Variants of a minibinder against a clostridial glutaredoxin

The target is glutaredoxin from Clostridia, with the sequence: MVEITVFGSGDSRGHEGCNCGCGHAHSMREAAEVLKKALLEKFGDQVSFRYVDVFSEDIMDFPDVMKVMNQYRLPLTVLNGEPRFHGGLSFDKISAAVAELLGVV

The starting design is a 90-residue minibinder: SENAEVLRGLALAFIGEIGHRTVARRVQQLADRLKADPGYSSADFVRDVKAYLRDALENEPLTDDQRDLIRHFIDILSKFFDRFVAPAMQ

Modelled complex:
């Protein structure tokens, strides 16, 4: 099982200003929820997914991430405790990394 | 120190989200000092940022969203201090 954790902040809008049929994720939390649904649909019980707001008490459960957070731009995607992507949420990149960790590639 | 790196990371996230030039500038100055000055401790940083942000809540023109973010940041700084900074001062 691959543990996926996405760290984000507030109601910061991503680059979801496009009105060409994709304008619905207005915050990092909303974008992460769309990603969660897609990843759970593809991998089922092989993955777990959690969004953590860095300005919430939940951040206190992740001291190892807190120690390196200054090196990355949010949103930060951590797979099995290892930071793998930052500065955006890409289903394709995250899905490929998860498949590699599961041994299906 | 590890505490200082975490605090700088939280400060940089706050600076990126606050959307208020004066508040962001002051927090940046304190984060830069935490990086540059070996005599400026994590405890000093938490004290100074919280004091400034409390003053800003009273004296700066702030939106409700900015006020909420400031309050959350003060709370997280307090929790981080209690859990990690205060014990390390023994």
């Amino acid at each position: 099982m691959v543990e996926i954790t996405v760290f984000g902040s507030g109601d910061s809008r991503g680059h979801e200003g496009c009105n060409c049929g994709c304008g619905h994720a207005h915050s990092m939390r909303e974008a992460a929820e769309v990603l969660k649904k897609a990843l759970l649909e593809k991998f089922g019980d092989q993955v777990s997914f959690r969004y953590v707001d860095v300005f919430s008490e939940d951040i206190m459960d992740f001291p190892d991430v807190m120690k390196v957070m200054n090196q990355y731009r949010l949103p930060l995607t951590v797979l099995n405790g290892e930071p793998r992507f930052h500065g955006g949420l890409s289903f394709d990149k995250i899905s490929a990394a998860v498949a590699e960790l599961l041994g299906v590639v | 120190s590890e505490n200082a790196e975490v605090l700088r990371g939280l400060a940089l996230a706050f600076i990126g989200e606050i959307g208020h030039r004066t508040v962001a500038r002051r927090v940046q100055q304190l984060a830069d000092r935490l990086k540059a000055d070996p005599g400026y401790s994590s405890a000093d940083f938490v004290r100074d940022v919280k004091a400034y942000l409390r003053d800003a809540l009273e004296n700066e023109p702030l939106t409700d969203d900015q006020r909420d973010l400031i309050r959350h940041f003060i709370d997280i700084l307090s929790k981080f201090f209690d859990r990690f900074v205060a014990p390390a001062m023994q």

All structures and binding changes described here are computational predictions, not measurements.

1. The first candidate carries V6→M in helix 1 of the binder and gives a large predicted gain. Valine rests against target M66 and K67; methionine keeps both and also reaches P63. Nearby, binder E5 now meets target K67, and binder L10 meets target I59 and M66. A longer, flexible nonpolar side chain probably fits this helical surface more fully than a short, branched one. This candidate becomes the current lead.

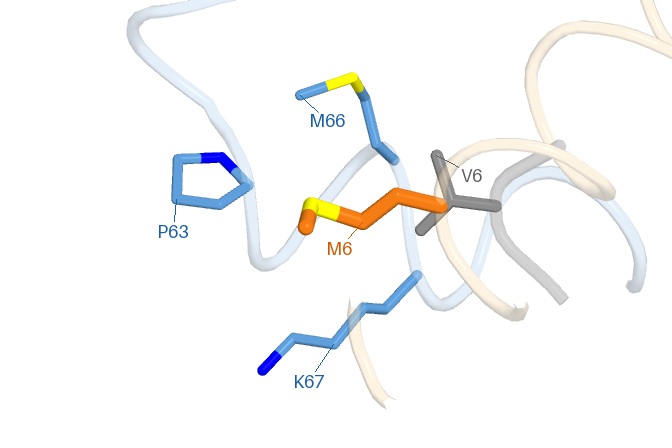
V6→M, with the old side chain in gray, the new one in orange, and target P63, M66 and K67 in blue. Dashes in these pictures mark polar contacts in a single prediction; the description keeps to bonds found in a majority of the models.

2. E2→Y, at the start of helix 1, is predicted to weaken binding. Glutamate both lies against target K67 and forms a salt bridge with it. Tyrosine preserves the packing but has no negative charge to offer the lysine, which likely accounts for the loss. The lead keeps E2.

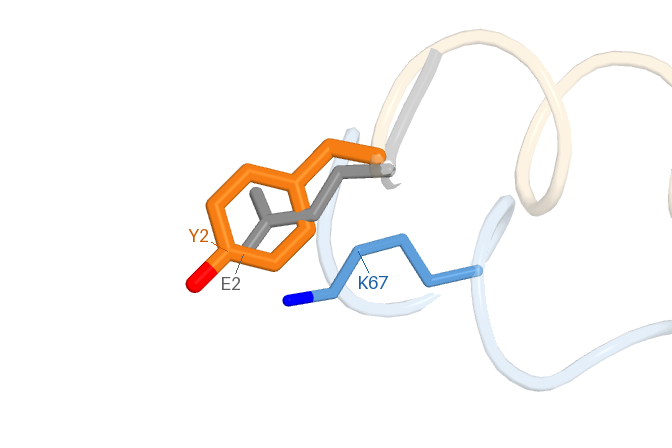
E2→Y beside target K67.

3. Combining M6→Y + L10→W in helix 1 produces a large predicted loss. Tyrosine retains target M66 and K67 but gives up P63. Tryptophan adds target F55 and M69 to the leucine's contacts and donates a hydrogen bond to the V54 backbone. In helix 4, binder I76 gains target E57, but R83 loses its salt bridge to target D61 and F84 leaves target M66. The bulky rings may disturb how the two helices sit together, though neither mutation can be blamed alone.

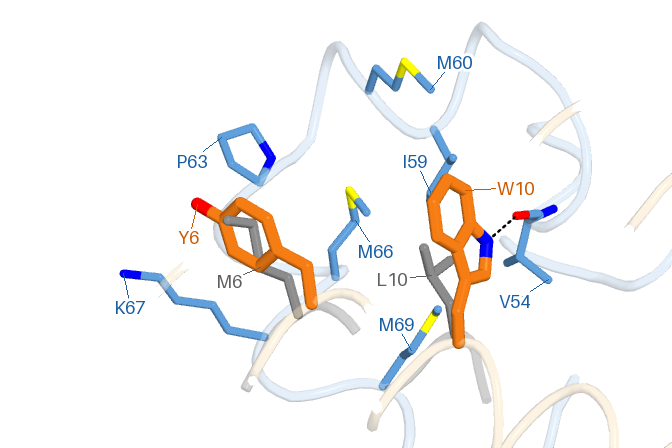
M6→Y + L10→W among target V54, I59, M60, P63, M66, K67 and M69.

4. With I76→L in helix 4, predicted binding is essentially unchanged. Both isomers touch target F55 and M60, and leucine exchanges S56 for I59. The site seems to accept either branching pattern in a nonpolar residue of this size. The current lead retains isoleucine.

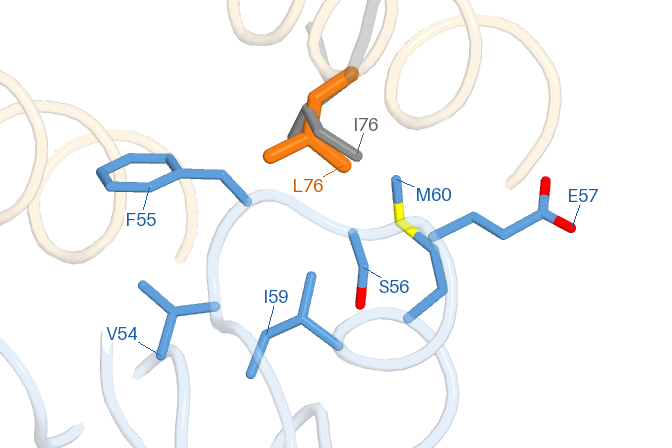
I76→L with target V54, F55, S56, E57, I59 and M60.

5. The candidate bearing M6→D + F84→I, in helices 1 and 4, is expected to be a much weaker binder. In the lead, M6 covers target P63, M66 and K67, while F84 covers target M60 and M66. The mutant cannot be placed reliably on the target, so its contacts are unknown. A charge in the methionine's largely nonpolar site is a plausible cost, but the effects of the two mutations cannot be separated.

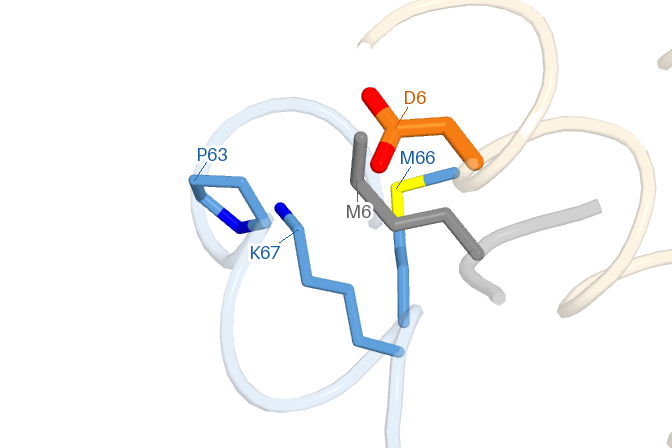
M6→D near target P63, M66 and K67.

6. K79→A + F84→I, both in helix 4, is predicted to destabilize the complex greatly. Alanine still touches target E57 but cannot form the lysine's salt bridge with it. Isoleucine makes no lasting contact where phenylalanine met target M60 and M66, and binder I76 also loses M60. A charge pair and nonpolar packing thus disappear together, and either could contribute.

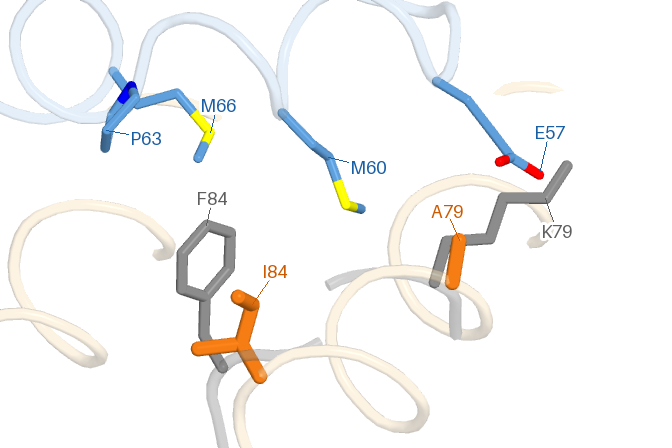
K79→A + F84→I facing target E57, M60, P63 and M66.

7. A predicted loss follows from L69→Y in helix 4. The leucine belongs to a group of nonpolar binder residues around target F55, whereas tyrosine lies against target R13 instead. Contact with a flexible, charged loop residue appears to be a poor substitute for helping to enclose the aromatic ring, and L69 stays.

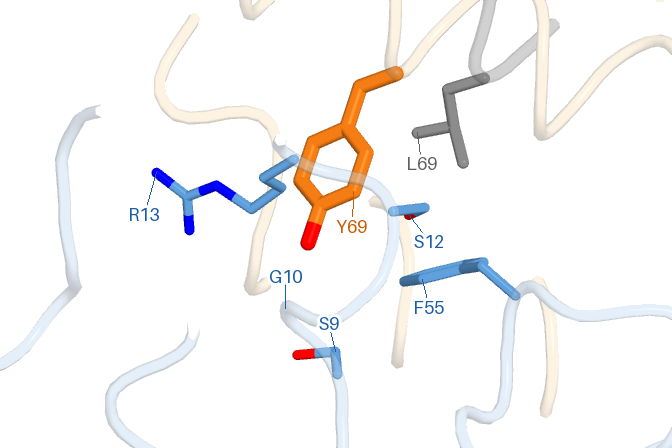
L69→Y with target S9, G10, S12, R13 and F55.

8. R8→I + I76→L, in helices 1 and 4, leaves expected binding about where it was. Binder position 8 only grazes target N70 as either arginine or isoleucine, so the added nonpolar surface has little to cover. L76 again trades target S56 for I59. Neither mutation is carried forward.

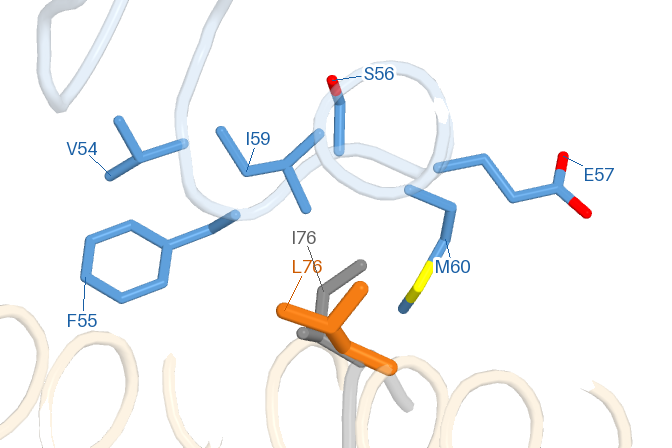
I76→L beside target F55, S56, I59, M60 and their neighbours.

9. Pairing T63→S + I76→L makes no appreciable difference to predicted binding. Binder position 63 lies in a loop and has no persistent contact with the target, with or without threonine's methyl group. The leucine in helix 4 sits against target F55, I59 and M60, as it does alone. The lead is unchanged.

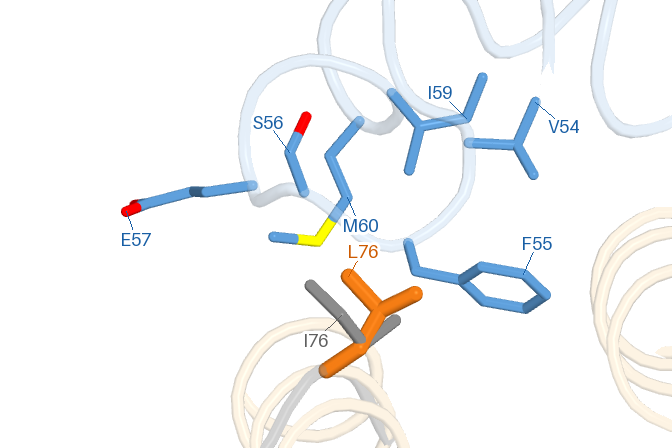
I76→L near target F55, S56, I59 and M60, with the old binder superimposed on the new pose.

10. F80→Y in helix 4 is predicted to weaken binding sharply. Phenylalanine lies against both target M60 and M66, but tyrosine keeps only M66. Binder E5, I76 and F84 also lose target K67, F55 and M66, respectively, although binder L10 gains target M69. The only chemical addition is a hydroxyl, which suggests that a polar tip is poorly accommodated by these methionines and shifts the surrounding packing.

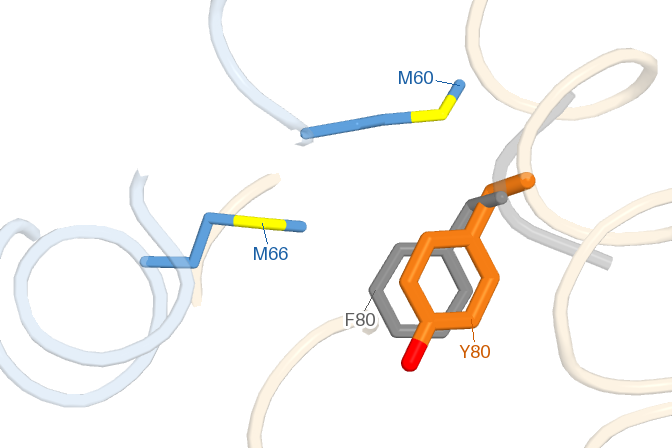
F80→Y against target M60 and M66.

11. L12→G + H72→A, in helices 1 and 4, is predicted to stabilize the complex. Glycine gives up most of the leucine's contact with target N70, and binder position 72 only brushes target F55 before and after. Binder E17 gains packing against target L74 while losing its hydrogen bond to target S9. Smaller side chains at the rim may let the helices settle differently, but the contacts do not clearly explain the gain or assign it to either mutation. Both join M6 in the current lead.

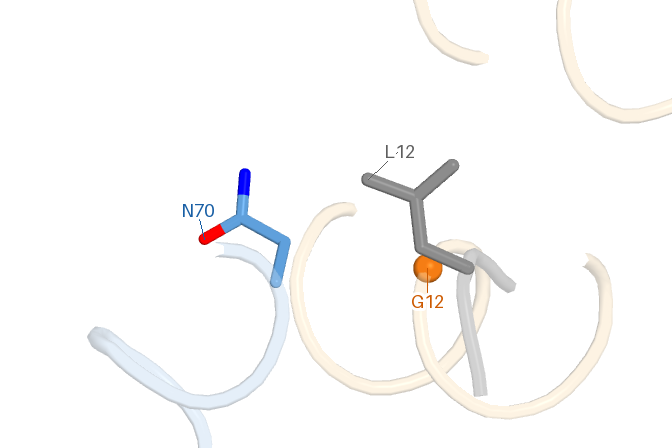
L12→G next to target N70.

12. The helix 1 mutation E5→G brings neither a predicted gain nor a loss against the new lead. Glutamate leans on target K67, whereas glycine makes only glancing contact with M66 and K67. That packing seems dispensable, perhaps because binder E2 and M6 also engage the lysine. E5 is retained.

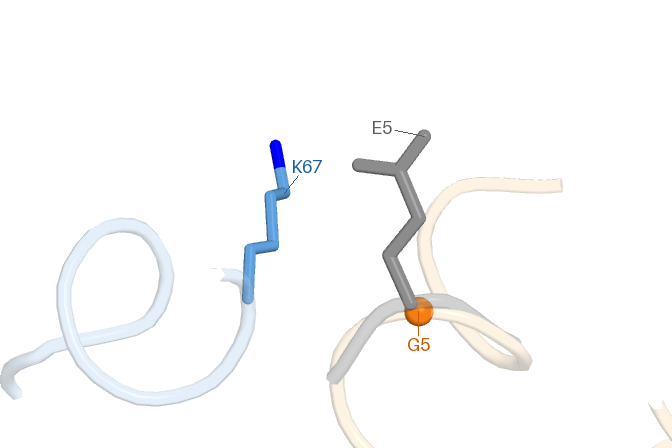
E5→G beside target K67.

13. With F84→V in helix 4, the candidate is expected to bind about as well as the lead and is not adopted. Valine loses the ring's contacts with target M60 and M66, binder F80 leaves M60, and binder R83 loses its salt bridge to target D61. In possible compensation, binder K79 forms a salt bridge with target E57 and binder L10 reaches target M69. A ring at position 84 is therefore not essential here. This casts suspicion on K79→A in candidate 6, although both the lead and the replacement at 84 differ.

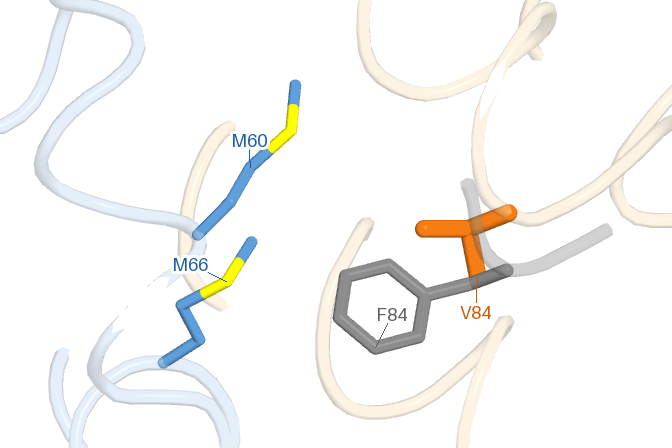
F84→V with target M60 and M66.

14. A large predicted loss accompanies E17→H + A72→W, in helices 1 and 4. Histidine keeps the glutamate's contacts with target S9, F55 and L74, and tryptophan, despite its size, hardly engages F55. Binder F14 and F73, however, both lose their packing on that target ring. Loosening this aromatic cluster is a likely cause, whether it stems from the added bulk at 72, the altered shape and charge at 17, or both.

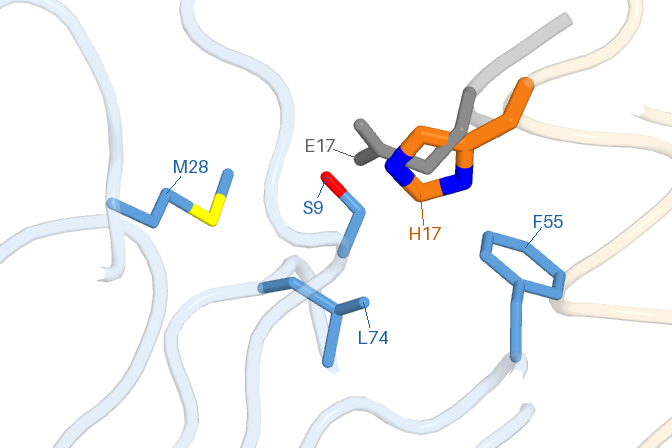
E17→H among target S9, M28, F55 and L74.

15. E5→R reverses a charge in helix 1 and is neutral for predicted binding. Arginine lies along target K67 as glutamate does, and binder L10 picks up target M69. Since acidic, basic and glycine residues all fare alike, position 5 probably contributes little electrostatically. The lead stays as it is.

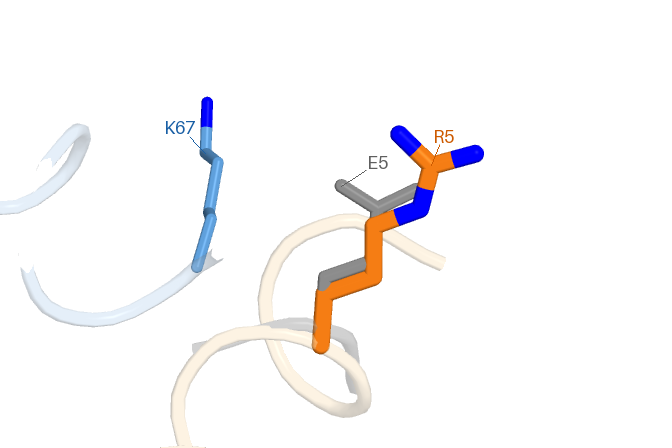
E5→R alongside target K67.

16. M6→D + A13→L, both in helix 1, is expected to make a far weaker binder. Aspartate holds only target M66, losing P63 and K67. Leucine extends the alanine's contact with target F55 to V54, M69 and L74, while binder E17 loses target L74 and binder E5 loses target K67. Both candidates containing D6 fare badly, consistent with a need for nonpolar reach there, but crowding by L13 cannot be excluded.

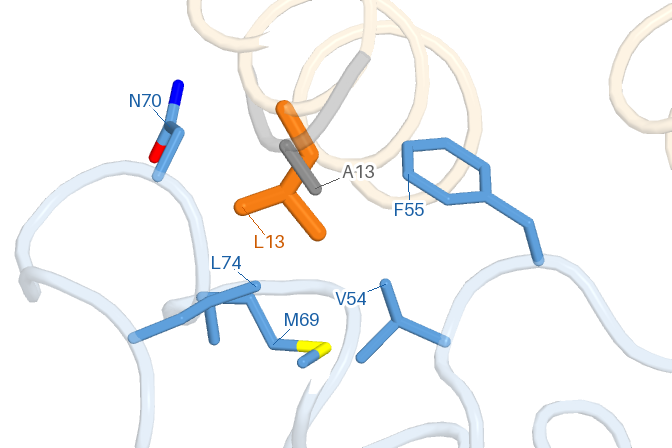
A13→L with target V54, F55, M69, N70 and L74.

17. G9→S + A13→Q in helix 1 is predicted to destabilize the complex. Where glycine scarcely meets the target, serine forms hydrogen bonds to the backbone of M66 and N70. Glutamine keeps target F55, adds M69 and L74, and bonds to the M69 backbone. Other contacts rearrange: binder L10 trades target I59 for M69, E17 replaces packing on target S9 with a hydrogen bond, E5 loses target K67, and F84 gains target P63. The new bonds may not repay the cost of crowding the interface and stripping water from polar groups, though neither mutation is tested alone.

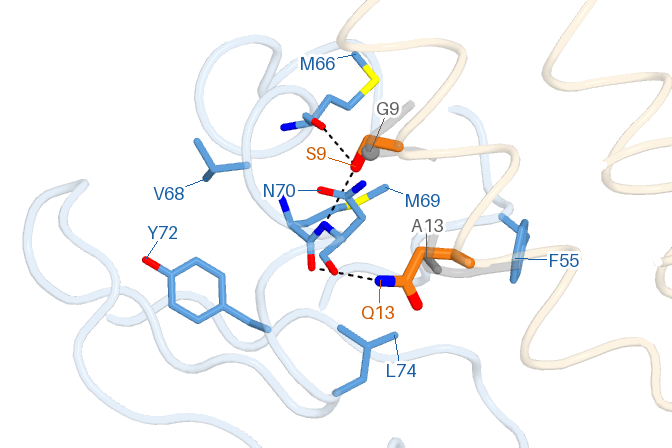
G9→S + A13→Q facing target F55, M66, M69, N70, L74 and nearby residues.

18. Predicted binding holds steady with F84→Y in helix 4. Tyrosine preserves the packing on target M60 and M66 and adds a hydrogen bond to the M60 backbone. Unlike the hydroxyl at binder position 80, this one finds a partner on the target, which may just offset its lost contact with water. The lead keeps F84.

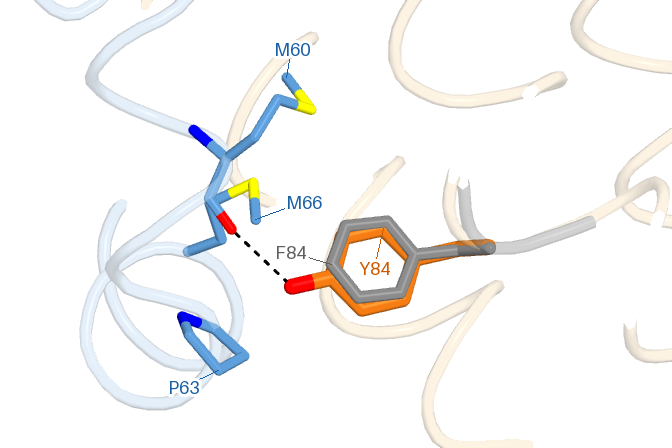
F84→Y beside target M60, P63 and M66.

The best design of the series is candidate 11, which carries V6→M + L12→G + H72→A. It has a confidently modelled interface and is expected to be a much stronger binder than the starting design.

Its sequence is: SENAEMLRGLAGAFIGEIGHRTVARRVQQLADRLKADPGYSSADFVRDVKAYLRDALENEPLTDDQRDLIRAFIDILSKFFDRFVAPAMQ

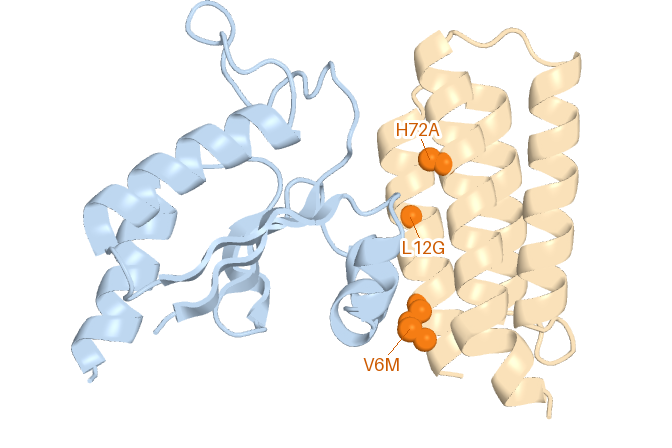
The whole final complex, with the target in pale blue, the binder in pale orange, and the side chains that differ from the start as orange spheres.

The predictions favor a binder that covers two neighbouring nonpolar areas of this target with helices 1 and 4. Target F55 is surrounded by binder A13, F14, E17, L69, F73 and I76, with leucine preferred to tyrosine at 69 and either isoleucine or leucine accepted at 76. The target's helical stretch from I59 to K67 is covered by binder M6, L10, F80 and F84. Here the clearest preferences are for a flexible methionine at 6 and a ring without a hydroxyl at 80.

Around these areas, the predictions favor complementary charges: binder E2 with target K67 and, on less direct evidence, binder K79 near target E57 and binder R83 with target D61. Small residues at binder positions 12 and 72 are favored as a pair, while positions 5, 8 and 63 tolerate the changes tried, and 84 accepts valine or tyrosine.

The changes to avoid are those that remove the charge at binder position 2 or loosen the packing around target F55, M60 and M66 without compensation. Aspartate or tyrosine at binder position 6, histidine at 17 and larger residues at 9, 10, 13 or 72 are also suspect, although they appear only in combinations. Extra contacts and hydrogen bonds do not by themselves bring a predicted gain, particularly when existing packing is displaced to make them.